Learning an antibody interface on a Clostridia tautomerase, one candidate at a time

The target is a tautomerase enzyme from Clostridia, and the binder is an antibody Fv, a heavy chain paired with a light chain. Both the structures and the outcomes below come from computation, not from experiments, so real binding may differ.

Target sequence: MPCINIRLRREGVQLDIKGFAHKLAQQMDIEVERINIIVDYYDETDAFMGSNADQLIIILWISERNEKQFIKNLVKSTADLAKKYFHKEGRSTAVMCNLIKEGHLFISNQIKKEE

Starting design, heavy chain then light chain: VH: EVQLQESGPSLVKPSQTLSLTCSVTGDSITSGFWSWIRKFPGNKLEYMGYIASNGETYYHPSLKSRISITRDTSKNQYYLQLNSVTTEDTATYYCAREDLDYWGQGTSVTVSS VL: DIVLTQSPATLSVTPGDSVSLSCRASQSVVRGLHWYQQKSHESPRLLIKYATRSVSGIPSRFSGSGSGTDFTLSINSVETEDFGMYFCQQDSGSPTTFGGGTKLEIK

The two are predicted to dock like this:
């Protein structure tokens, strides 16, 4: 179950987050219901981006039980597609991926089976 | 069923602006992304750009100084303007939905003196 | 731009032959690679999406394989209606790009 946090400067435009989720799911060949996305907006004065002003920063969690190539593809696809859907074409993009150890995921009052 | 149809002039003089309309039925242009693509003589396809659900646009870098994509959501139409055309802009122009799964029939545009 | 290189440029076959068309990307597009057919005086028609996924209304003789940089469109037992141009297209990276095409023609 990929969990994706998008850190985005507030610009007052509507975003097609559903479209992003569906496109990512199709590119990864997974069900879209397995994807969770939350956008965390910040105001321009609350952030310092060094030399990469208005860069797109993404934090991703996924179970370590997934194949290495699947994880790499997810990181790349998330970075590439997010530029389009969050209107950051031509901006620097960073995706930081955190692996969730087996048994460290709890959903619906139970520890999820990892299959 | 989703249908797209291009309309506009078939002949444009050099240095003029090419203006095309895409009329969409069966889907709303306020959802997803809506594209313009052209096919040159010799079967080369070029993606020109899109307009997103929120009205934001993306343009191919080679065209960004000359291209404009706009829309009228009340008519469910979106538009291509290409300024300062030359004979190298002679092509068949297509509008298409985001996944390029639905295309218009195409409109042939010749740029000639 | 991500360059898509299609080979061969022209493929001459007899109906009933099985064929494979190649598309290679200059960098990984993951599964964001799609195949189109375009016959004379027609708009492109989507055949295969996301490298391997079938499209409703497309004959089962069309199939796709590959991921990353190397992709193949396969046509089992070519029919006379299949002659025309075939294009690959990627939308993983910006801008969206197309291959140069493969012409499938009767021998």
């Amino acid at each position: 179950m990929p969990c994706i946090n998008i850190r985005l400067r507030r610009e007052g435009v509507q975003l097609d987050i559903k479209g992003f989720a569906h496109k990512l799911a199709q590119q990864m060949d997974i069900e879209v219901e397995r994807i969770n996305i939350i956008v965390d907006y910040y105001d321009e004065t609350d952030a310092f981006m060094g030399s990469n002003a208005d860069q797109l920063i993404i934090i991703l969690w996924i179970s370590e039980r997934n194949e290495k190539q699947f994880i790499k593809n997810l990181v790349k696809s998330t970075a590439d597609l997010a530029k389009k859907y969050f209107h950051k074409e031509g901006r620097s993009t960073a995706v930081m991926c955190n692996l969730i150890k087996e048994g460290h995921l709890f959903i619906s009052n139970q520890i999820k089976k990892e299959e | 069923e989703v249908q797209l149809q291009e309309s506009g002039p078939s002949l444009v003089k050099p240095s003029q602006t090419l203006s095309l309309t895409c009329s969409v039925t069966g889907d709303s242009i306020t959802s997803g992304f809506w594209s313009w693509i052209r096919k040159f003589p010799g079967n080369k396809l070029e993606y020109m750009g899109y307009i997103a659900s929120n009205g934001e646009t993306y343009y191919h870098p080679s065209l960004k100084s000359r291209i404009s994509i706009t829309r009228d959501t009340s008519k469910n139409q979106y538009y291509l303007q290409l300024n300062s055309v030359t004979t190298e802009d002679t092509a068949t122009y297509y509008c298409a939905r985001e996944d390029l799964d639905y295309w218009g029939q195409g409109t042939s545009v010749t740029v000639s003196s | 731009d991500i360059v898509l290189t299609q080979s061969p440029a022209t493929l001459s076959v007899t109906p009933g032959d099985s064929v494979s068309l190649s598309c290679r990307a200059s960098q990984s597009v993951v599964r964001g690679l799609h195949w189109y057919q375009q016959k004379s005086h027609e708009s492109p028609r989507l055949l295969i999406k996301y490298a391997t996924r079938s499209v409703s209304g497309i004959p089962s003789r069309f199939s796709g394989s590959g991921s990353g940089t190397d992709f193949t469109l396969s046509i089992n037992s070519v029919e006379t209606e299949d002659f025309g141009m075939y294009f690959c297209q990627q939308d993983s990276g910006s801008p969206t790009t197309f291959g140069g095409g493969t012409k499938l023609e009767i021998k």

Binder residues carry the prefix H: or L: and are counted sequentially along each chain; residues without a prefix belong to the target. In the starting model, the light chain lies over target helix residues K23, Q26 and Q27, nearby D29, and N73 and K76 on another helix. The heavy chain covers K84 and Y85 at a helix end, the following H87 and E89, and Q14 in a separate loop. Two acids, H:D99 and L:D91, form salt bridges with target K23. Each candidate below changes the best design so far, which at first is this one.

The first candidate carries L:R31W/L:Y50F. L:R31, in CDR-L1, packs against target Q27 and D29. L:Y50, in CDR-L2, lies over K23, Q26 and Q27 and hydrogen-bonds to K23. After L:R31W/L:Y50F, the binder is predicted to bind much more loosely, and the starting design is kept. The model gives no reliable placement for either new side chain. One possible reason is that W31 gives up a positive charge near D29, but the pair cannot be separated here.

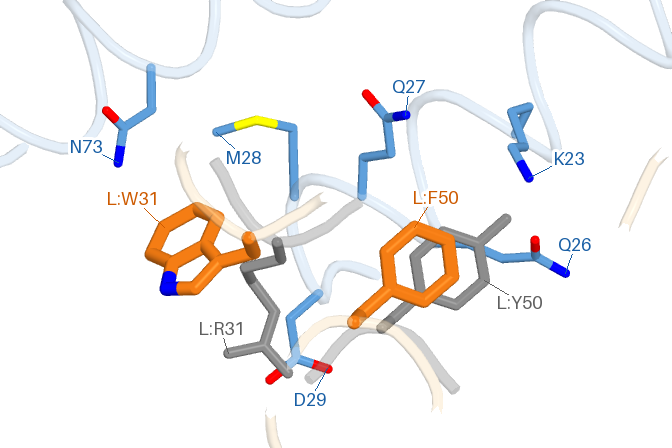
Close-up of L:R31W and L:Y50F with target residues K23, Q26, Q27, M28, D29 and N73; the old side chains are gray, the new ones orange and the target blue. In every panel, a dashed line is a polar contact in that particular model; the text counts only contacts that most of the models share.

The next candidate carries H:F33A/H:Y58K. H:F33, in CDR-H1, packs on target K84 and Y85, while H:Y58, in CDR-H2, packs on E89. After H:F33A/H:Y58K, the predicted affinity for the target is lower, so the starting design stays. K58 still packs on E89 and adds a salt bridge to it, but A33 makes no steady contact. Nearby, H:N54 and H:E56 lose their contacts with H87, and H:E98 loses its hydrogen bond to Y85. The new charge pair probably does not make up for the lost aromatic surface and these contacts.

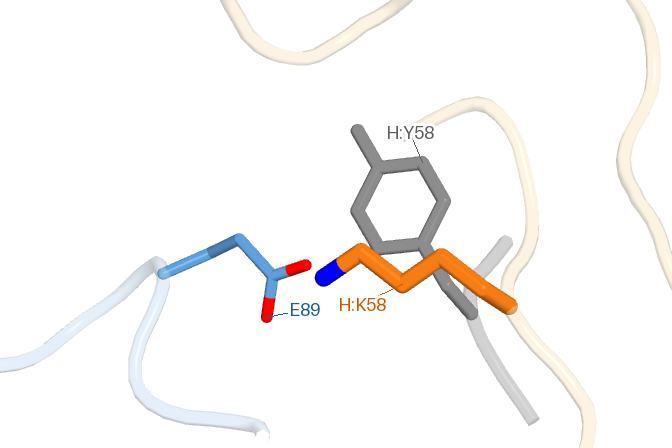
Close-up of H:Y58K beside target residue E89.

Now consider H:E56Y/L:Y50F. H:E56, in CDR-H2, packs on target H87; L:Y50 makes the K23, Q26 and Q27 contacts already described. The binder with H:E56Y/L:Y50F is a stronger predicted hit than the running best, and it becomes the best design so far. Y56 still packs on H87, F50 keeps its packing without the hydrogen bond to K23, and L:R53 now packs on Q26. A likely reason is that an aromatic ring suits H87 better than an acid does, though the two mutations arrive together. L:Y50F is evidently tolerable in this pairing, which casts more suspicion on L:R31W in the first candidate.

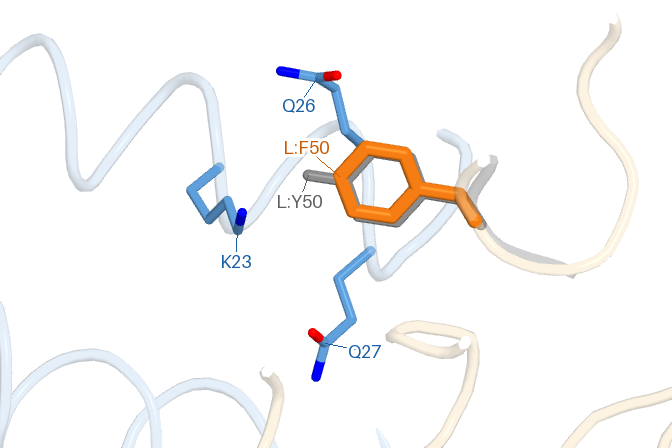
Close-up of L:Y50F over target residues K23, Q26 and Q27.

Three mutations come next: H:G32A/H:Y58F/L:G93N. H:G32, in CDR-H1, and L:G93, in CDR-L3, make no steady target contact, while H:Y58 packs on E89. Carrying H:G32A/H:Y58F/L:G93N, the binder is predicted to attach to the target more firmly, and this candidate is carried forward. A32 still touches nothing steadily and F58 keeps the packing on E89. N93 now packs on target D80 and hydrogen-bonds to it. That new polar contact is the clearest candidate for the gain, but no variant isolates it.

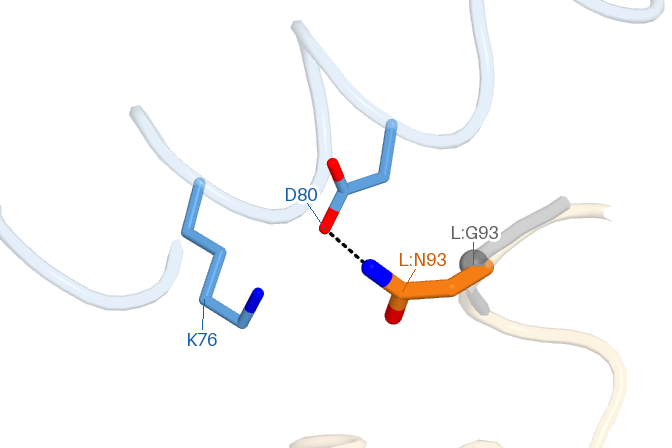
Close-up of L:G93N with target residues K76 and D80.

The following candidate combines H:L100G/L:G32A/L:R53K. H:L100, in CDR-H3, has no steady target contact, and L:G32, in CDR-L1, only grazes Q27. L:R53, in CDR-L2, packs on Q26 and forms a salt bridge with D29. Checked in silico, H:L100G/L:G32A/L:R53K looks like a binder downgrade, and the best design so far is unchanged. K53 preserves both contacts of R53, and A32 packs on Q27. Around them, L:S92 swaps its hydrogen bond from Q27 to D80, and L:N93 leaves D80 for K76. These contacts are rearranged more than lost, so they do not clearly explain the decline.

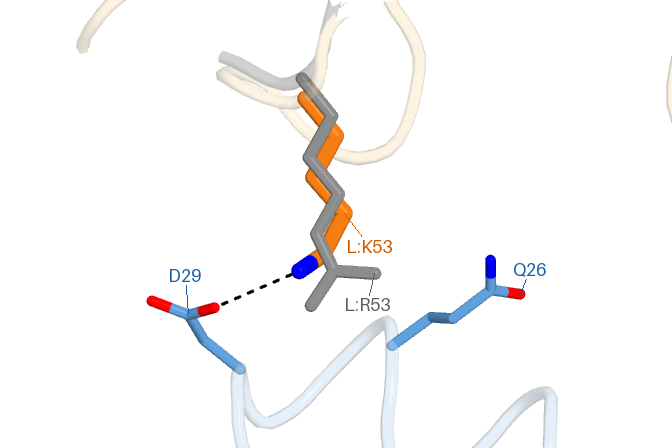
Close-up of L:R53K with target residues Q26 and D29.

Next, H:F33L/H:N54L/H:Y56W changes the heavy-chain side of the site. H:F33 packs on K84 and Y85, H:N54 hydrogen-bonds to the backbone of Q14, and H:Y56 packs on H87. After H:F33L/H:N54L/H:Y56W, the binder is expected to bind far more loosely, and the best design so far remains in place. With no dependable position for the new side chains, there are no new contacts to interpret. L54 cannot form the side-chain hydrogen bond that N54 made, which may contribute, but the blame cannot be divided among the three.

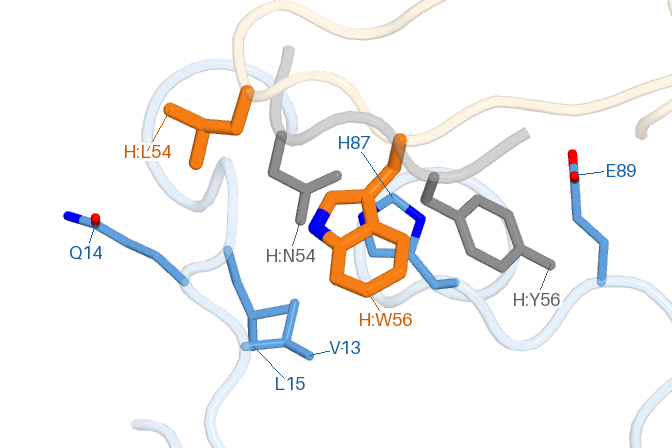
Close-up of H:N54L and H:Y56W with target residues V13, Q14, L15, H87 and E89.

Another candidate carries H:Y56R/L:V30A/L:F50Y. H:Y56 packs on H87, L:V30 in CDR-L1 packs on Q27 and N73, and L:F50 covers K23, Q26 and Q27. After H:Y56R/L:V30A/L:F50Y, the predicted affinity for the target is much lower, so the candidate is dropped. The modelled interface is too uncertain to show what the replacements touch. R56 gives up an aromatic ring and A30 offers less nonpolar surface, so reduced packing is a plausible cause.

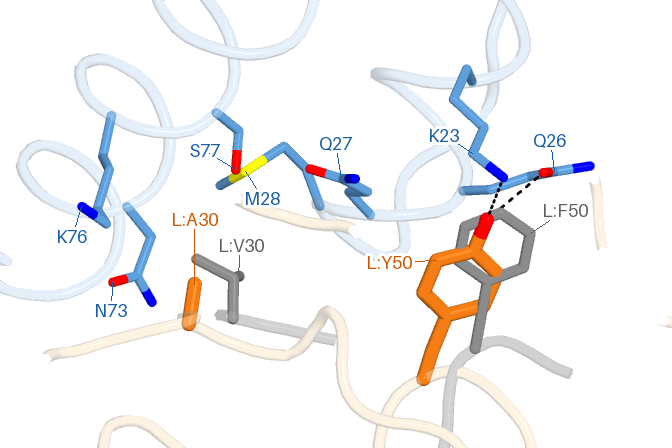
Close-up of L:F50Y and L:V30A with target residues K23, Q26, Q27, M28, N73, K76 and S77.

Then comes H:A52P/L:F50Q. H:A52, in CDR-H2, lies at the edge of H87 with little contact, while L:F50 packs on K23, Q26 and Q27. The binder with H:A52P/L:F50Q is a far weaker predicted hit than the running best, which is retained. Neither new residue has a trustworthy pose. Q50 replaces an aromatic ring with a polar chain and probably packs less well, although proline's restriction of the backbone at position 52 could also matter.

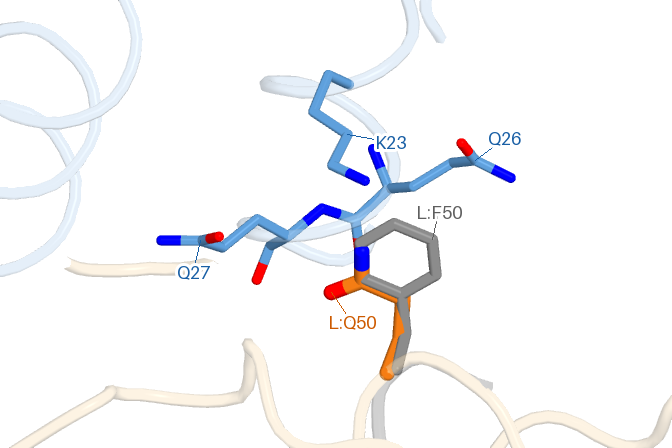
Close-up of L:F50Q, laid onto the earlier design's pose, with target residues K23, Q26 and Q27.

The next pair is H:D99S/L:R31L. H:D99, in CDR-H3, forms a salt bridge with K23, and L:R31 packs on Q27 and D29. Carrying H:D99S/L:R31L, the binder is predicted to attach to the target much less firmly, and the best design so far stands. The contacts of S99 and L31 cannot be read from an unsettled model. Both mutations remove a charge that faces an opposite charge on the target, a likely but unseparated cause.

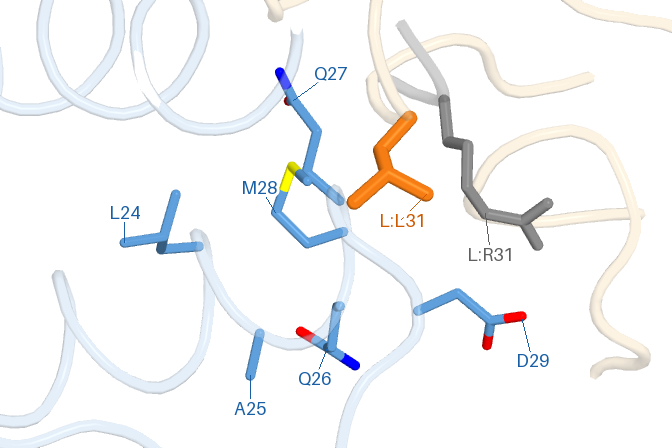
Close-up of L:R31L, laid onto the earlier design's pose, with target residues L24, A25, Q26, Q27, M28 and D29.

Here the mutations are H:Y56V/L:V29N. H:Y56 packs on H87, whereas L:V29, in CDR-L1, makes only slight contact with Q27. Checked in silico, H:Y56V/L:V29N looks like a severe binder downgrade, and nothing is carried forward. Again the model does not commit to a binding arrangement. Losing the aromatic ring at H:56 is a reasonable suspect, since V56 is smaller, but L:V29N has not been tested alone.

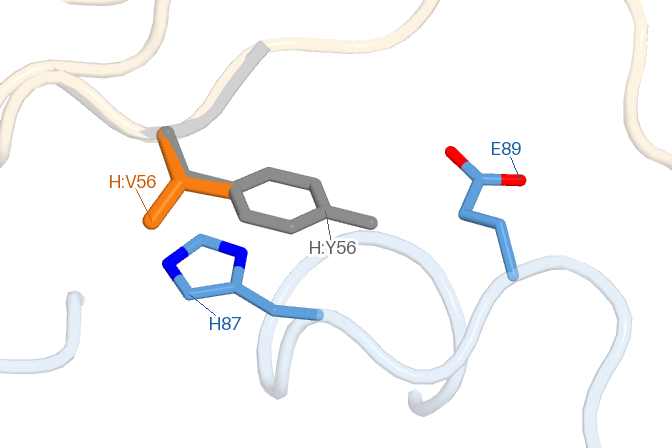
Close-up of H:Y56V, laid onto the earlier design's pose, with target residues H87 and E89.

The next candidate has H:N54G/H:E98D. H:N54 hydrogen-bonds to the backbone of Q14. H:E98, in CDR-H3, has a salt bridge with K84 and a hydrogen bond to Y85, but also sits near the like-charged D16. After H:N54G/H:E98D, the binder is predicted to bind tighter, and this becomes the best design so far. G54 barely reaches Q14, and D98 keeps only the K84 salt bridge. In exchange, H:Y56 gains hydrogen bonds to the backbone of K84 and Y85, and H:Y50 also packs on E89. These gains, with relief from D16, may outweigh the losses.

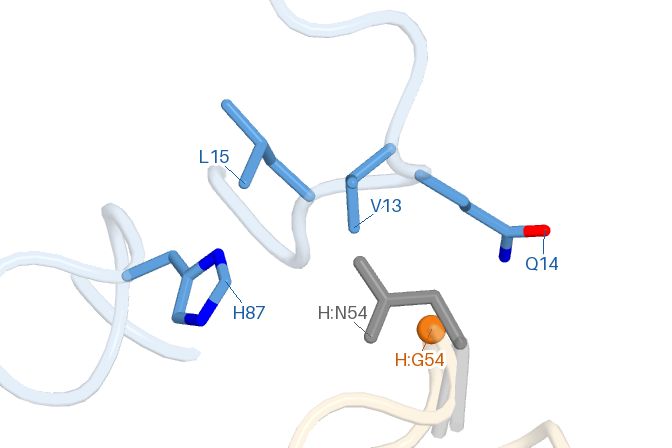
Close-up of H:N54G with target residues V13, Q14, L15 and H87.

Now H:D99E/L:F50Y is tried. H:D99 forms a salt bridge with K23, and L:F50 packs on K23, Q26 and Q27. After H:D99E/L:F50Y, the predicted affinity for the target is about the same, so the existing best design is kept. E99 maintains the salt bridge, and Y50 maintains the packing while adding a hydrogen bond to K23. The likely reason for so little change is that charge at H:99 and aromaticity at L:50 are both preserved.

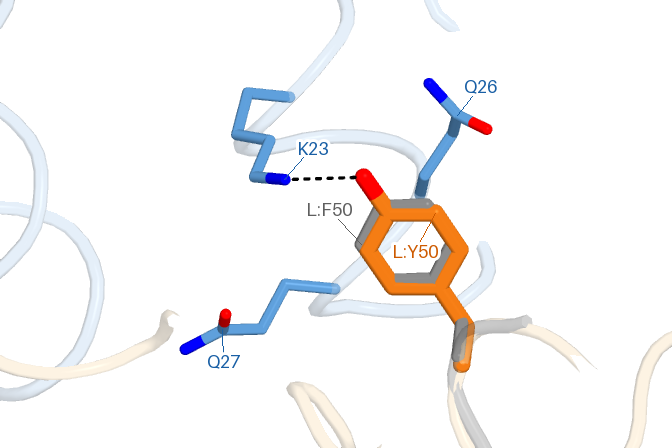
Close-up of L:F50Y with target residues K23, Q26 and Q27.

The following candidate carries H:F33Y/H:F58M. H:F33 packs on K84 and Y85, and H:F58 packs on E89. The binder with H:F33Y/H:F58M is a weaker predicted hit than the running best, which does not change. Y33 and M58 retain those packing contacts, but H:Y56 loses its hydrogen bonds to the backbone of K84 and Y85. That loss probably contributes; which mutation causes it is unclear.

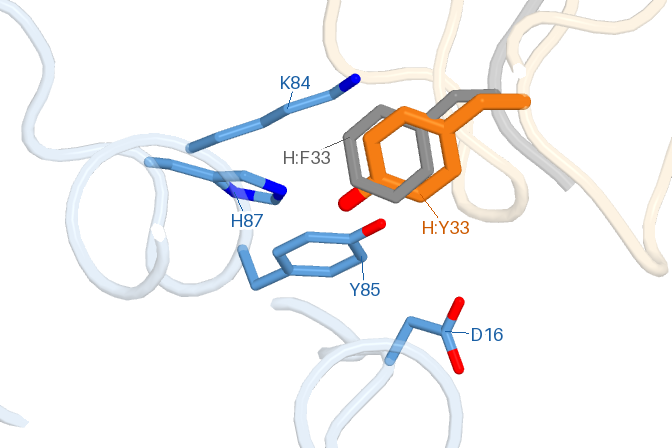
Close-up of H:F33Y with target residues D16, K84, Y85 and H87.

Next is H:Y50S/L:F50L/L:D91S. H:Y50, in CDR-H2, packs on K84 and E89 and hydrogen-bonds to E89. L:F50 covers K23, Q26 and Q27, and L:D91, in CDR-L3, forms a salt bridge with K23. Carrying H:Y50S/L:F50L/L:D91S, the binder is predicted to attach to the target far less firmly, and the best design so far is retained. No new contacts can be assigned with confidence. Two aromatic rings and one acid disappear together, so weaker packing and a lost charge pair are likely contributors.

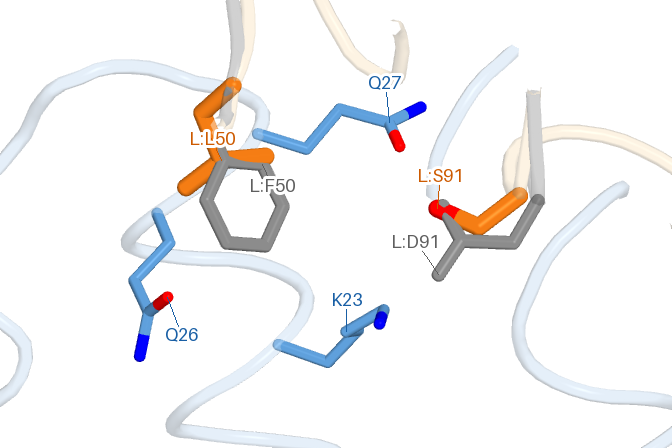
Close-up of L:F50L and L:D91S, laid onto the earlier design's pose, with target residues K23, Q26 and Q27.

A light-chain candidate combines L:V29Y/L:G32N/L:N93E. L:V29 and L:G32 each make slight contact with Q27, while L:N93 packs on and hydrogen-bonds to D80. Checked in silico, L:V29Y/L:G32N/L:N93E looks like a binder downgrade, and the best design so far stays. Y29 packs on K76 and hydrogen-bonds to the backbone of K72, N32 packs on Q27, and E93 gains a salt bridge with K76. However, E93 also sits near the like-charged D80, a probable cost. Elsewhere, L:R53 gains contacts, while H:Y50, L:S28 and L:V30 each lose some packing.

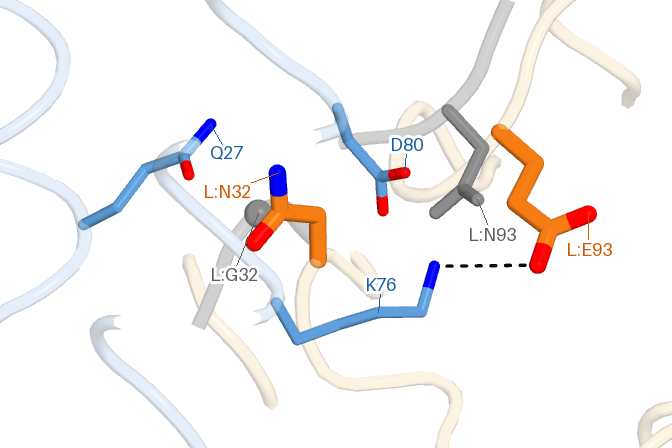
Close-up of L:N93E and L:G32N with target residues Q27, K76 and D80.

The next candidate carries H:Y56T/H:F58L/L:F50R. H:Y56 packs on H87 and hydrogen-bonds to the backbone of K84 and Y85, H:F58 packs on E89, and L:F50 covers K23, Q26 and Q27. After H:Y56T/H:F58L/L:F50R, the binder is expected to bind much more loosely, so the best design so far is unchanged. The new side chains have no clear modelled footing. All three mutations remove an aromatic ring, and R50 also puts a positive charge where K23 is close, so poorer packing and repulsion are both plausible.

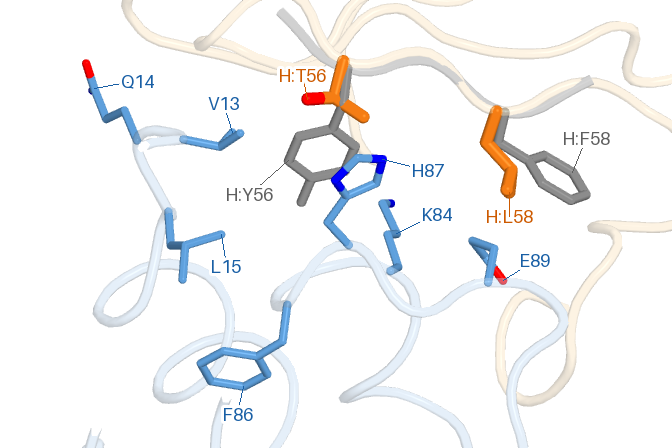
Close-up of H:Y56T and H:F58L, laid onto the earlier design's pose, with target residues V13, Q14, L15, K84, F86, H87 and E89.

The overall best is therefore the candidate that introduced H:N54G/H:E98D. Relative to the start it carries H:G32A/H:N54G/H:E56Y/H:Y58F/H:E98D/L:Y50F/L:G93N, and it is predicted to be far better than the starting design.

Best design, heavy chain then light chain: VH: EVQLQESGPSLVKPSQTLSLTCSVTGDSITSAFWSWIRKFPGNKLEYMGYIASGGYTFYHPSLKSRISITRDTSKNQYYLQLNSVTTEDTATYYCARDDLDYWGQGTSVTVSS VL: DIVLTQSPATLSVTPGDSVSLSCRASQSVVRGLHWYQQKSHESPRLLIKFATRSVSGIPSRFSGSGSGTDFTLSINSVETEDFGMYFCQQDSNSPTTFGGGTKLEIK

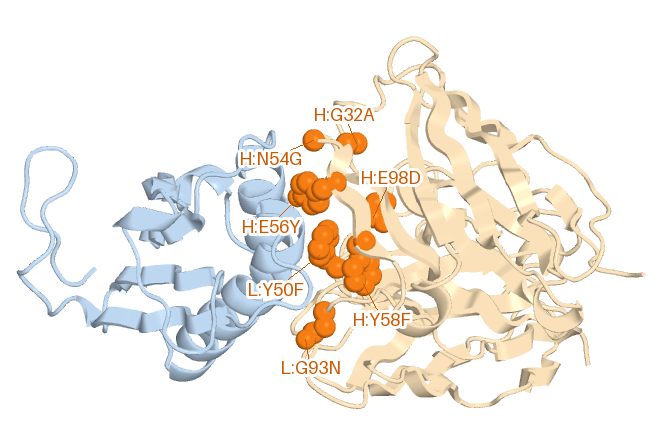
The whole final complex, with the target pale blue, the binder pale orange and the side chains that differ from the start shown as orange spheres.

For this target, the predictions favor acids facing the lysines. H:D99 and L:D91 both pair with K23, and E also serves at H:99; serine at either position appears only in much weaker candidates. H:D98 pairs with K84, and its shorter side chain may suit the nearby D16 better than E98 does.

They also favor aromatic rings across the site. At L:50, F and Y seem nearly interchangeable over K23, Q26 and Q27, while Q, L and R appear only in failed combinations. At H:56, Y suits H87 and the neighboring backbone; W, R, V and T all accompany large losses, so an aromatic ring alone may not be enough. F is the safest choice at H:33 and H:58, and Y at H:50.

At the edges, L:N93 suits D80, whereas an acid there risks repulsion. L:R31, beside D29, is best left alone, since W and L both come with large losses. H:54 tolerates glycine despite the lost hydrogen bond. Because every candidate combines mutations, these are preferences to test one at a time, not settled rules.